# Reshaping a nanobody's contact surface on a helix-turn-helix regulator

The target is a helix-turn-helix transcriptional regulator from Tistrella, possibly one domain of it; proteins of this family typically use the motif to bind DNA. The binder is a nanobody, a single antibody domain that reaches its target mainly through three loops, CDR1 to CDR3. Residues are numbered sequentially along each chain shown.

Target sequence: MIDYSGVDRLVGQRIRAWRQASGLTQAELGDRVGVTFQQIQKYERGHNRVSVSRLFGIAHALGVSPLTFMDGVDVAIPGEPGVTDRLTWSSDPEVVCLVEACGRLPRHLRRGMVKVMTDMVDAVTMAAPLGAHHR

Starting nanobody: QVQLQESGGGLVQAGGSLRLSCVASGRISDDNMMVWFRQAPGKERKFVAAILGGSTKYAESVKGRFTISRDNAKNTVHLQMNSLKPEDTAVYYCHSDDTIRELSYWGKGTQVTVSS

Predicted starting complex, target first:
């Protein structure tokens, strides 16, 4: 099971950090945003999810970009690349060449190439020292 | 046990510039909120500027004159102070808030004196 509560906690910690740097109490921030201080407290502890629209309101009240609450967050599934890794790949000439070539293929061949490549990645990832691991 | 050491303070004439540095003994990352505060004699410590990741915030009194920046590879945060005024005279403190570990640290401060 993927646990996204770590994202809520990180966002909450950033809300708290900016609020404290701004010299505001939870009640004062709540008044500016239009919520109770208890709701601000729950956001800061990661106990309540914060909607995107609420993040914009909080950012406005704190005088910061709403992007600061998610900036540099690389929520990766174990074994999966993060956003930063994908951006690095998109600038690699060989990766760009593969993407362009795949885009020119008929759909059934493109699906076939994806399967071949993912099978190769699985094989490389599963390649452990020969010995104890077997069928 | 991060220790923060400020440097770059000193005496400067009004209109001049100074660049403060804060070096951390431990690793700092984009998850650390780095803050500059200042304290004039007999006054409470006041917020100057903060940086978290790529986002910055400035006190209104320094906006447009001061620039905060950081170099995570060198574990260093800078405060570029331009167009300095006598009212900028204070001890400047570096502060680190580790938002993940919920730990904070203060430097010992560096004196900035702006003469008229």
């Amino acid at each position: 099971m993927i646990d996204y509560s770590g994202v809520d906690r990180l966002v909450g910690q950033r809300i708290r950090a900016w609020r404290q740097a701004s010299g505001l109490t939870q009640a004062e921030l709540g008044d500016r945003v239009g919520v109770t201080f208890q709701q601000i407290q729950k956001y800061e502890r990661g106990h309540n999810r914060v909607s995107v629209s609420r993040l914009f309101g909080i950012a406005h009240a704190l005088g910061v970009s709403p992007l600061t609450f998610m900036d540099g967050v690389d929520v990766a599934i174990p074994g999966e690349p993060g956003v930063t890794d994908r951006l690095t790949w998109s600038s690699d000439p060989e990766v760009v060449c593969l993407v362009e070539a795949c885009g020119r293929l008929p759909r059934h061949l493109r699906r076939g190439m994806v399967k071949v490549m993912t099978d190769m990645v699985d094989a490389v990832t599963m390649a452990a020292p020969l010995g104890a691991h077997h069928r | 046990q991060v220790q923060l050491q400020e440097s770059g303070g000193g005496l400067v004439q009004a209109g001049g510039s100074l660049r403060l540095s804060c070096v951390a003994s431990g690793r700092i990352s984009d998850d650390n909120m780095m803050v500059w505060f200042r304290q004039a004699p007999g006054k409470e410590r006041k917020f100057v500027a903060a940086i978290l990741g790529g986002s910055t915030k400035y006190a209104e009194s320094v906006k447009g004159r001061f620039t905060i920046s950081r170099d995570n590879a060198k574990n260093t945060v800078h405060l570029q102070m331009n167009s300095l005024k006598p009212e900028d005279t204070a001890v400047y403190y570096c502060h680190s808030d580790d938002t993940i570990r919920e730990l904070s640290y203060w430097g010992k401060g560096t004196q900035v004196t702006v003469s008229s």

The site is mostly helical. One helical stretch of the target offers Leu10, Gln13, Arg14, Arg16, Ala17, Trp18, Gln20, Ala21 and Ser22; nearby lie Leu62, Leu67 and Thr68, with Gly63, Val64, Ser65 and Asp71 in loops. It is a mixed surface: an exposed tryptophan, small alanines, two arginines and an aspartate.

In the starting model, the nanobody's Met33, Ala50, Leu52 and Lys57 gather around the target's Trp18. Its Asp31 forms a salt bridge with the target's Arg14, and its framework residue Phe47 rests against the target's Ala21. Lys57 also hydrogen-bonds to the target's Ser22 and to the backbone of Leu62.

Both the structures and the outcomes below are computed, with each effect judged at the modelled interface; nothing here has been measured. Each variant is compared with the parent, the best design so far.

1. The first swap is S55Y, in CDR2. Ser55 is small and polar; it touches the target's Thr68 and hydrogen-bonds to it. One would expect the S55Y variant to bind the target more tightly than the parent, so it becomes the new parent. Tyr55 now lies against the target's Ser65, Leu67, Thr68 and Asp71. Elsewhere, the binder's Glu102 gains a salt bridge with the target's Arg9, while Gly54 loses a backbone hydrogen bond to Asp71. The likely reason for the gain is size: a broad aromatic ring covers more of this patch than serine can.

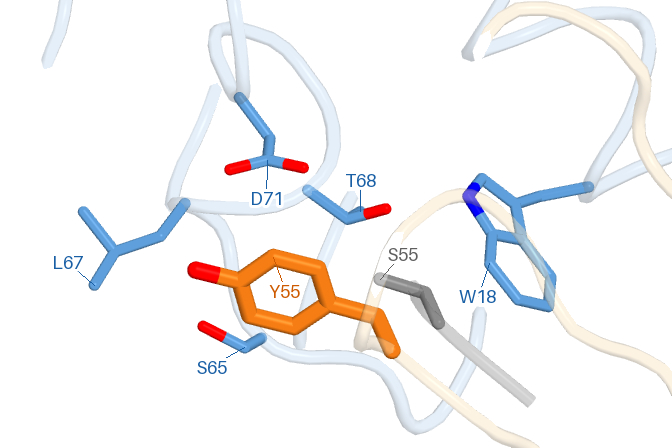
S55Y, with the old side chain in gray, the new one in orange and the target's Trp18, Ser65, Leu67, Thr68 and Asp71 in blue. Here and below, any dashes link polar atoms that lie close in one sampled model; the description keeps to bonds found in a majority of the models.

2. Next is I100P, in CDR3. Ile100 sits at the edge of the interface, making only slight contact with the target's Leu10. I100P is predicted to be a large loss for binding, and the parent stays. The model gives no reliable placement for Pro100, so there are no new contacts to read. Proline's ring restricts the backbone, which may disturb the shape of the loop.

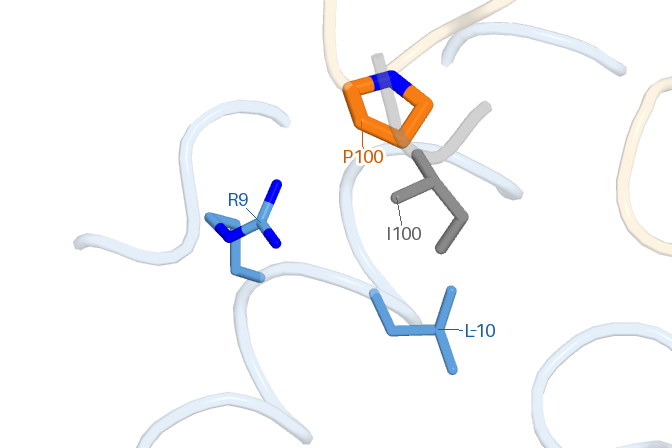
I100P laid onto the earlier design's pose, with the target's Arg9 and Leu10.

3. Two swaps come together: D31E+Y55R. Asp31, in CDR1, forms the salt bridge with the target's Arg14; Tyr55 covers Ser65, Leu67, Thr68 and Asp71. The D31E+Y55R variant binds the target worse, probably, and is set aside. Neither new side chain is placed with confidence. D31E keeps the negative charge but lengthens the side chain, while Y55R gives up an aromatic ring; the pair cannot show which matters more.

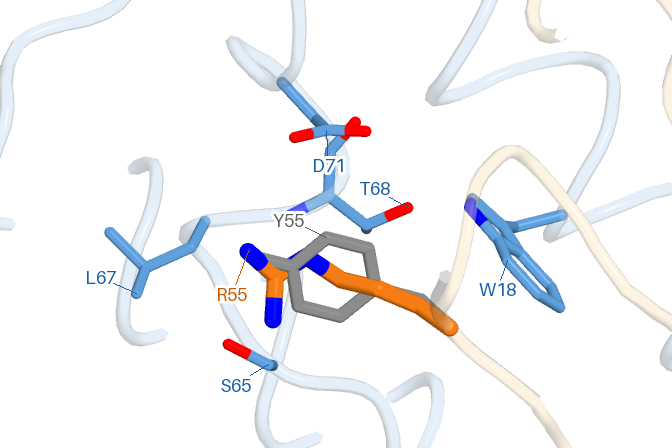
Y55R from the double variant, laid onto the earlier design's pose, with the target's Trp18, Ser65, Leu67, Thr68 and Asp71.

4. D97Q+T99S changes two CDR3 residues. Asp97 forms a salt bridge with the target's Arg16, and Thr99 lightly touches Gln13, Arg16 and Ala17. The predicted outcome of D97Q+T99S is a loss of binding to the target, so the parent is unchanged. Neither new residue has a dependable position. Glutamine has no charge to offer Arg16, which may contribute, but the two effects cannot be separated here.

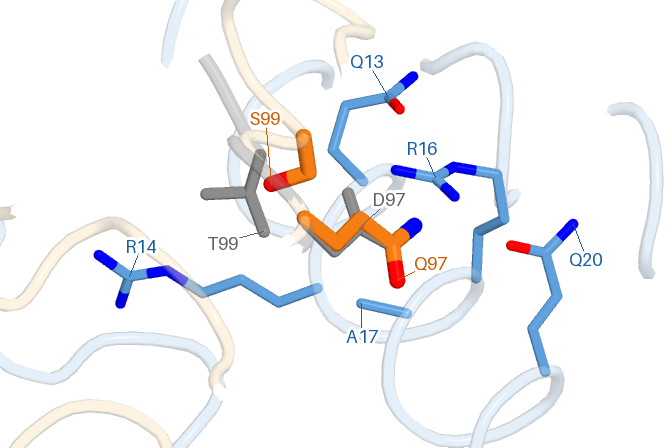
D97Q+T99S laid onto the earlier design's pose, with the target's Gln13, Arg14, Arg16, Ala17 and Gln20.

5. A50L enlarges a small CDR2 side chain. Ala50 sits directly against the target's Trp18. As a variant of the parent, A50L is predicted to be a much weaker binder of the target, and it is dropped. Leu50 has no trustworthy pose. Leucine is just as greasy as this spot would seem to like, so the likelier problem is bulk: there may be no room for it beside the tryptophan.

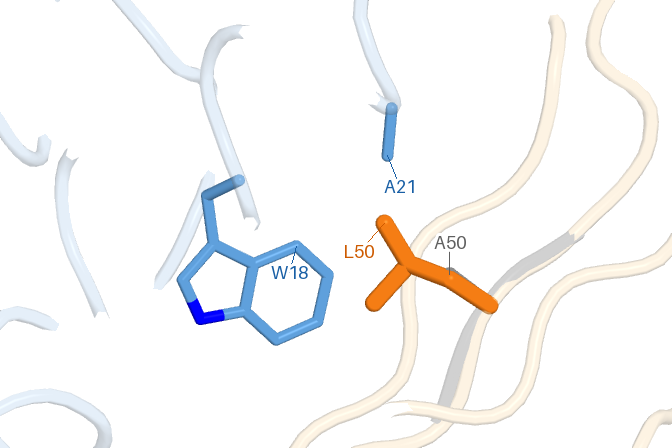
A50L laid onto the earlier design's pose, with the target's Trp18 and Ala21.

6. G53L+Y55F stays in CDR2. Gly53 has only a glancing contact with the target's Asp71, and Tyr55 covers its four-residue patch. The G53L+Y55F variant, set against the parent, is a weaker binder of the target by prediction, and it goes no further. Leu53 now lies against Asp71, and Phe55 keeps all four of tyrosine's neighbors. The binder's Glu102 loses its salt bridge with the target's Arg9. These contacts do not clearly explain the result, nor do they say which swap is responsible.

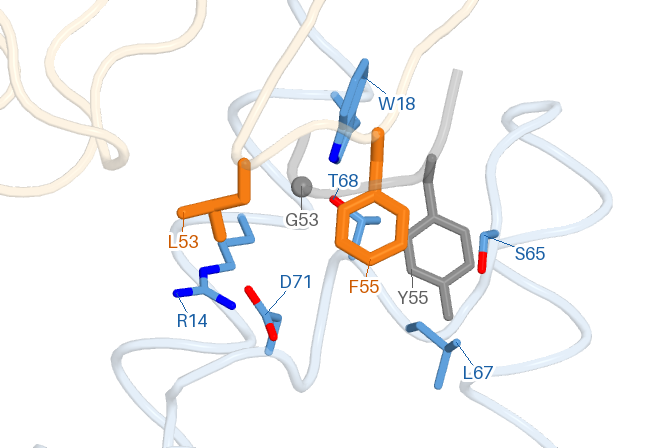
G53L+Y55F, with the target's Arg14, Trp18, Ser65, Leu67, Thr68 and Asp71.

7. L52G strips a CDR2 side chain back to hydrogen. Leu52 nestles against the target's Arg14 and Trp18. One would expect the L52G variant to bind the target much more weakly than the parent, which therefore remains in place. Gly52 has no reliable pose. The simplest inference is that glycine leaves nothing greasy to cover the tryptophan.

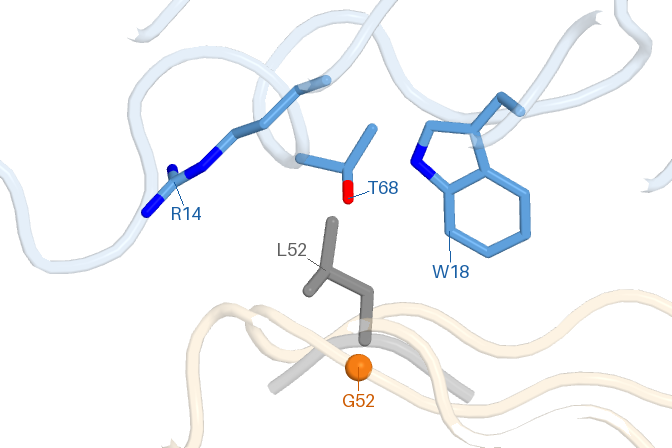
L52G laid onto the earlier design's pose, with the target's Arg14, Trp18 and Thr68.

8. G53K+E102S spans two loops. Gly53, in CDR2, grazes the target's Asp71. Glu102, in CDR3, forms a salt bridge with Arg9 and both touches and hydrogen-bonds to Gln13. G53K+E102S is a predicted gain for binding, and both swaps are carried forward in the new parent. Lys53 lies along Asp71, though its charge also comes near the like charge of Arg14. Ser102 keeps the hydrogen bond to Gln13 but loses the link to Arg9, and Tyr55 gains a hydrogen bond to Asp71. A positive lysine beside a negative aspartate is a plausible help, but the credit belongs to the pair.

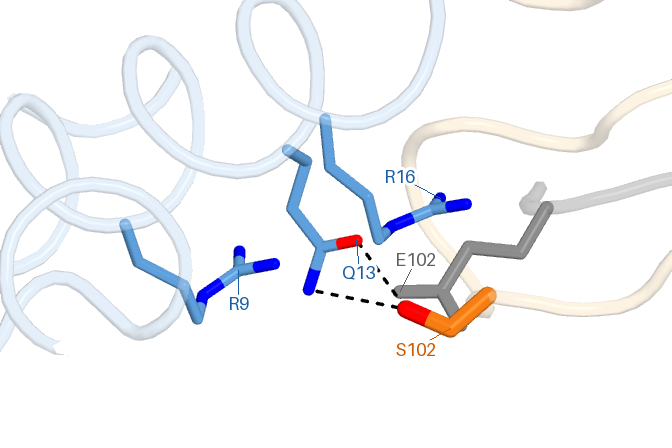
E102S from the double variant, with the target's Arg9, Gln13 and Arg16.

9. L52W replaces leucine with the largest aromatic side chain. In the parent, Leu52 still covers the target's Arg14 and Trp18. The L52W variant binds the target worse, probably, and is not kept. Trp52 reaches Arg14, Trp18, Thr68 and Asp71, and Lys53 exchanges its packing on Asp71 for a salt bridge with it. But Asp31 loses its salt bridge with Arg14, and Ala50 no longer touches Trp18. The bulky ring probably displaces neighbors that were already well placed.

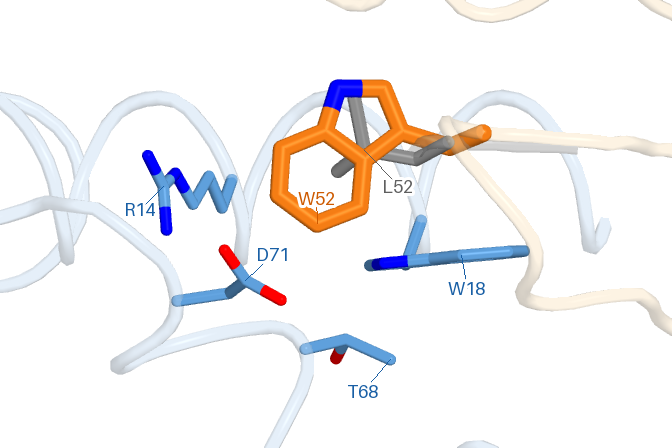
L52W, with the target's Arg14, Trp18, Thr68 and Asp71.

10. D97L trades a charge for a greasy side chain in CDR3. Asp97 forms a salt bridge with the target's Arg16. The predicted outcome of D97L is no real change in binding to the target, so the parent stays as it is. Leu97 rests against Ala17 instead. One contact seems to make up for the other: a greasy side chain suits the alanine much as the acid suited the arginine.

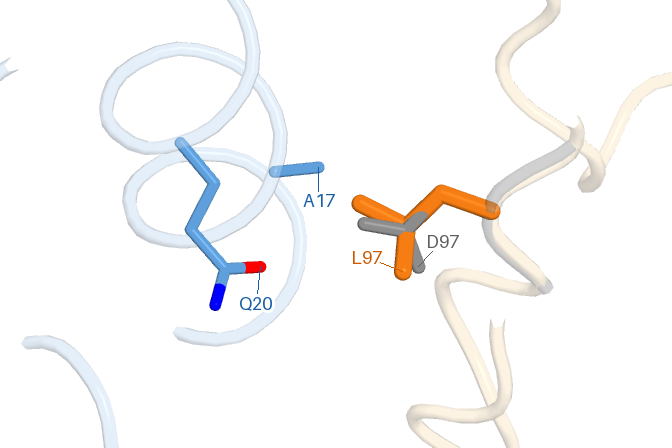
D97L, with the old binder laid onto the new pose and the target's Ala17 and Gln20.

11. D97R reverses the charge at the same position, where Asp97 pairs with the target's Arg16. As a variant of the parent, D97R is predicted to be an equally effective binder of the target, and the parent is retained. Arg97 also lies against Ala17, while the salt bridge disappears. With leucine and arginine both coming out level, that salt bridge appears to add little that packing on Ala17 cannot replace.

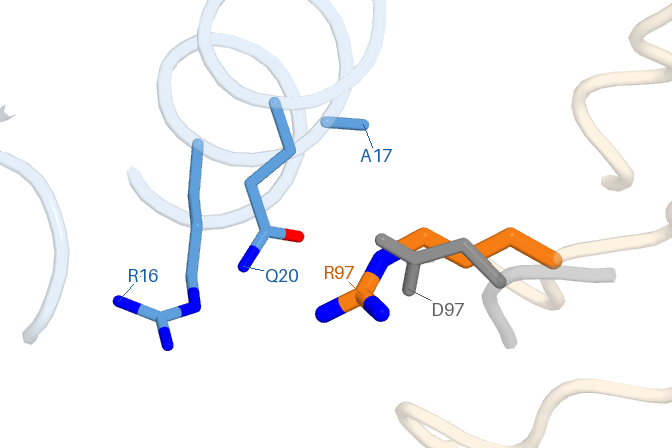
D97R, with the target's Arg16, Ala17 and Gln20.

12. T99Q lengthens a polar CDR3 side chain. Thr99 makes only light contact with the target's Gln13, Arg16 and Ala17. The T99Q variant, set against the parent, is a weaker binder of the target by prediction, and it is left behind. Gln99 does gain a hydrogen bond to the backbone of Arg14. The contacts therefore do not explain the loss, and one new hydrogen bond is no guarantee of a better interface.

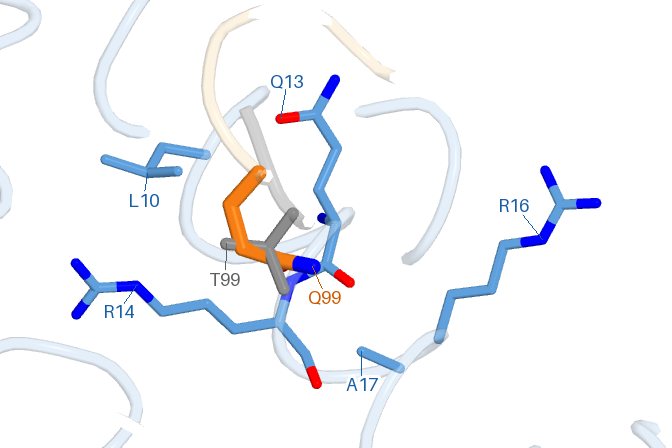
T99Q, with the target's Leu10, Gln13, Arg14, Arg16 and Ala17.

13. M33D+I100R puts a charge into each of two loops. Met33, in CDR1, covers the target's Ala17 and Trp18; Ile100, in CDR3, scarcely meets Leu10. One would expect the M33D+I100R variant to bind the target far more weakly than the parent, which is kept. Neither new side chain is confidently placed. Aspartate is a poor match for a greasy surface of alanine and tryptophan, but I100R may share the blame.

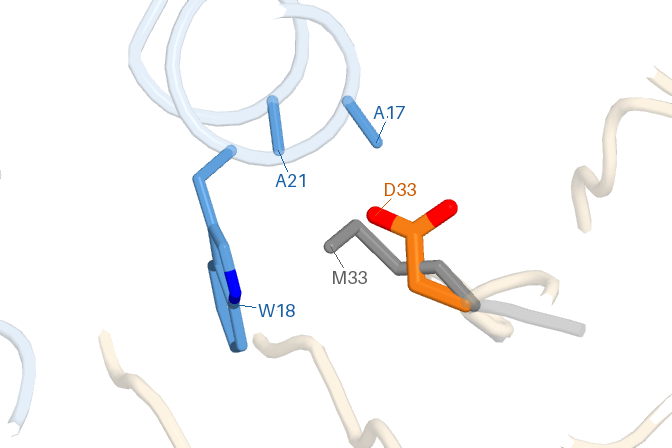
M33D from the double variant, laid onto the earlier design's pose, with the target's Ala17, Trp18 and Ala21.

14. Y55S+D97L combines a return to serine with a swap already seen alone. Tyr55 covers the target's Ser65, Leu67, Thr68 and Asp71 and hydrogen-bonds to Asp71; Asp97 pairs with Arg16. Y55S+D97L is predicted to be a large loss for binding, and the parent is unchanged. Neither new residue has a dependable pose. Since D97L alone came out level, losing the tyrosine is a likely contributor, though the two swaps may also aggravate each other.

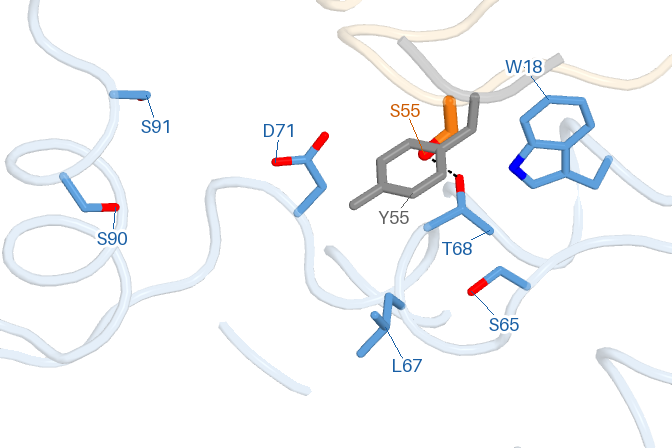
Y55S from the double variant, with the target's Trp18, Ser65, Leu67, Thr68, Asp71, Ser90 and Ser91.

15. Y55R now appears by itself. It replaces the same tyrosine, with its four-residue patch and its hydrogen bond to the target's Asp71. The Y55R variant binds the target worse, probably, and is not adopted. Arg55 keeps contact with Leu67, Thr68 and Asp71 and adds a salt bridge with Asp71, but it leaves Ser65. Here the aromatic ring seems to be worth more than an added charge pair.

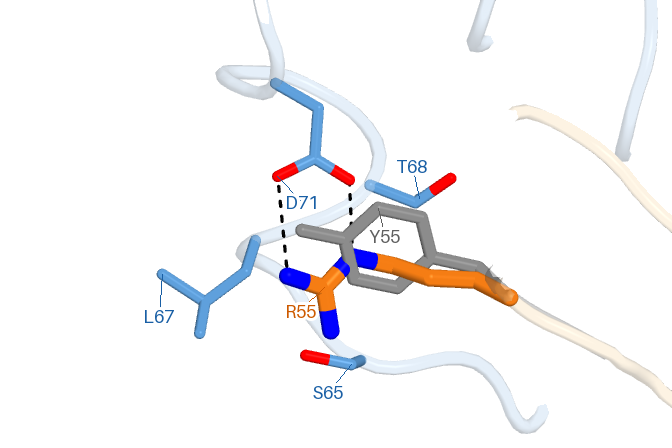
Y55R, with the old binder laid onto the new pose and the target's Ser65, Leu67, Thr68 and Asp71.

16. Y55S is also tried by itself, removing the ring and its hydrogen bond to the target's Asp71. The predicted outcome of Y55S is a loss of binding to the target, and the parent keeps its tyrosine. Ser55 retains only a hydrogen bond to Thr68. A side chain this small probably leaves much of the patch uncovered, the reverse of the change in S55Y.

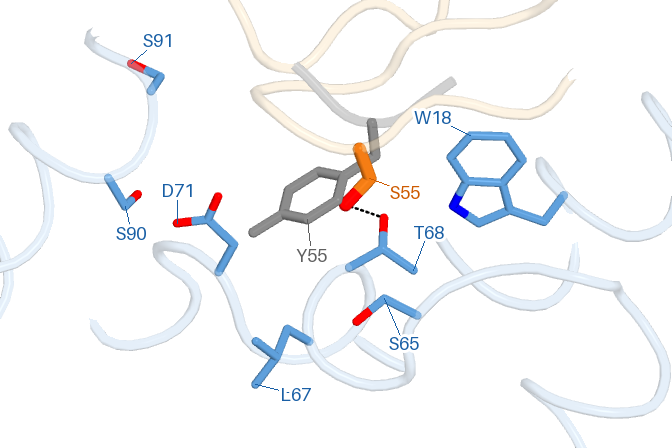
Y55S, with the target's Trp18, Ser65, Leu67, Thr68, Asp71, Ser90 and Ser91.

17. S104Q lengthens a polar side chain in CDR3. Ser104 has no lasting contact with the target. As a variant of the parent, S104Q is predicted to be a much stronger binder of the target, and it becomes the new parent. Gln104 hydrogen-bonds to the target's Gln20. The longer side chain can probably reach a polar partner that serine could not, although one hydrogen bond may not account for so large a gain.

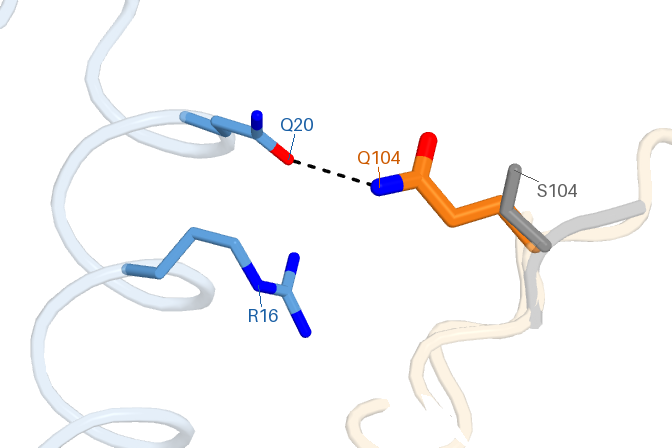
S104Q, with the target's Arg16 and Gln20.

The best design overall is this last parent, which carries S55Y, G53K, E102S and S104Q. It is predicted to bind far better than the starting nanobody.

Final nanobody: QVQLQESGGGLVQAGGSLRLSCVASGRISDDNMMVWFRQAPGKERKFVAAILKGYTKYAESVKGRFTISRDNAKNTVHLQMNSLKPEDTAVYYCHSDDTIRSLQYWGKGTQVTVSS

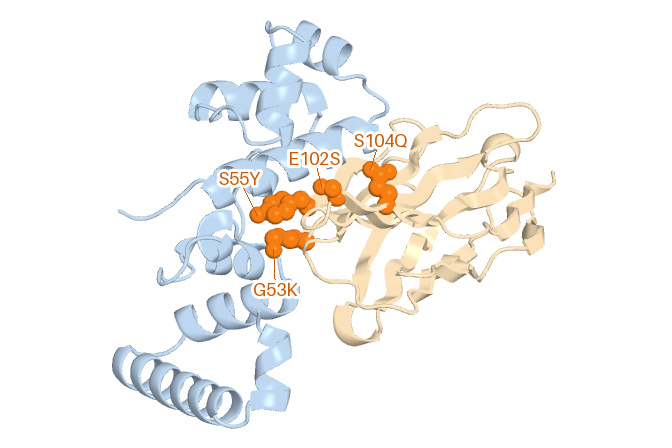
The whole final complex, with the target in pale blue, the binder in pale orange and the side chains that differ from the start as orange spheres.

**What this target wants from a binder**

The predictions favor a snug, greasy center around the target's Trp18. Position 52 wants a mid-sized greasy side chain: leucine does better than either glycine or tryptophan. Position 50 wants something small, since leucine there costs a great deal. Met33 suits the alanine and tryptophan beneath it, and a buried acid there looks risky, though it was tried only alongside I100R.

At position 55, the predictions favor tyrosine, whose ring covers Ser65, Leu67, Thr68 and Asp71; serine and arginine each do worse alone. Phenylalanine remains unsettled, because it came with G53L. Lysine at 53 beside Asp71 and serine at 102 near Gln13 are favored as a pair, not proven singly. Glutamine at 104, reaching Gln20, is the clearest polar improvement.

Position 97 is tolerant: aspartate, leucine and arginine come out level. Position 99 is best left as threonine, and position 100 should avoid proline and probably arginine. Asp31, facing Arg14, and Lys57, near Trp18 and Ser22, are sensible to keep, but neither was tested by itself. Above all, the predictions favor filling the gaps at the edge without crowding the residues around Trp18.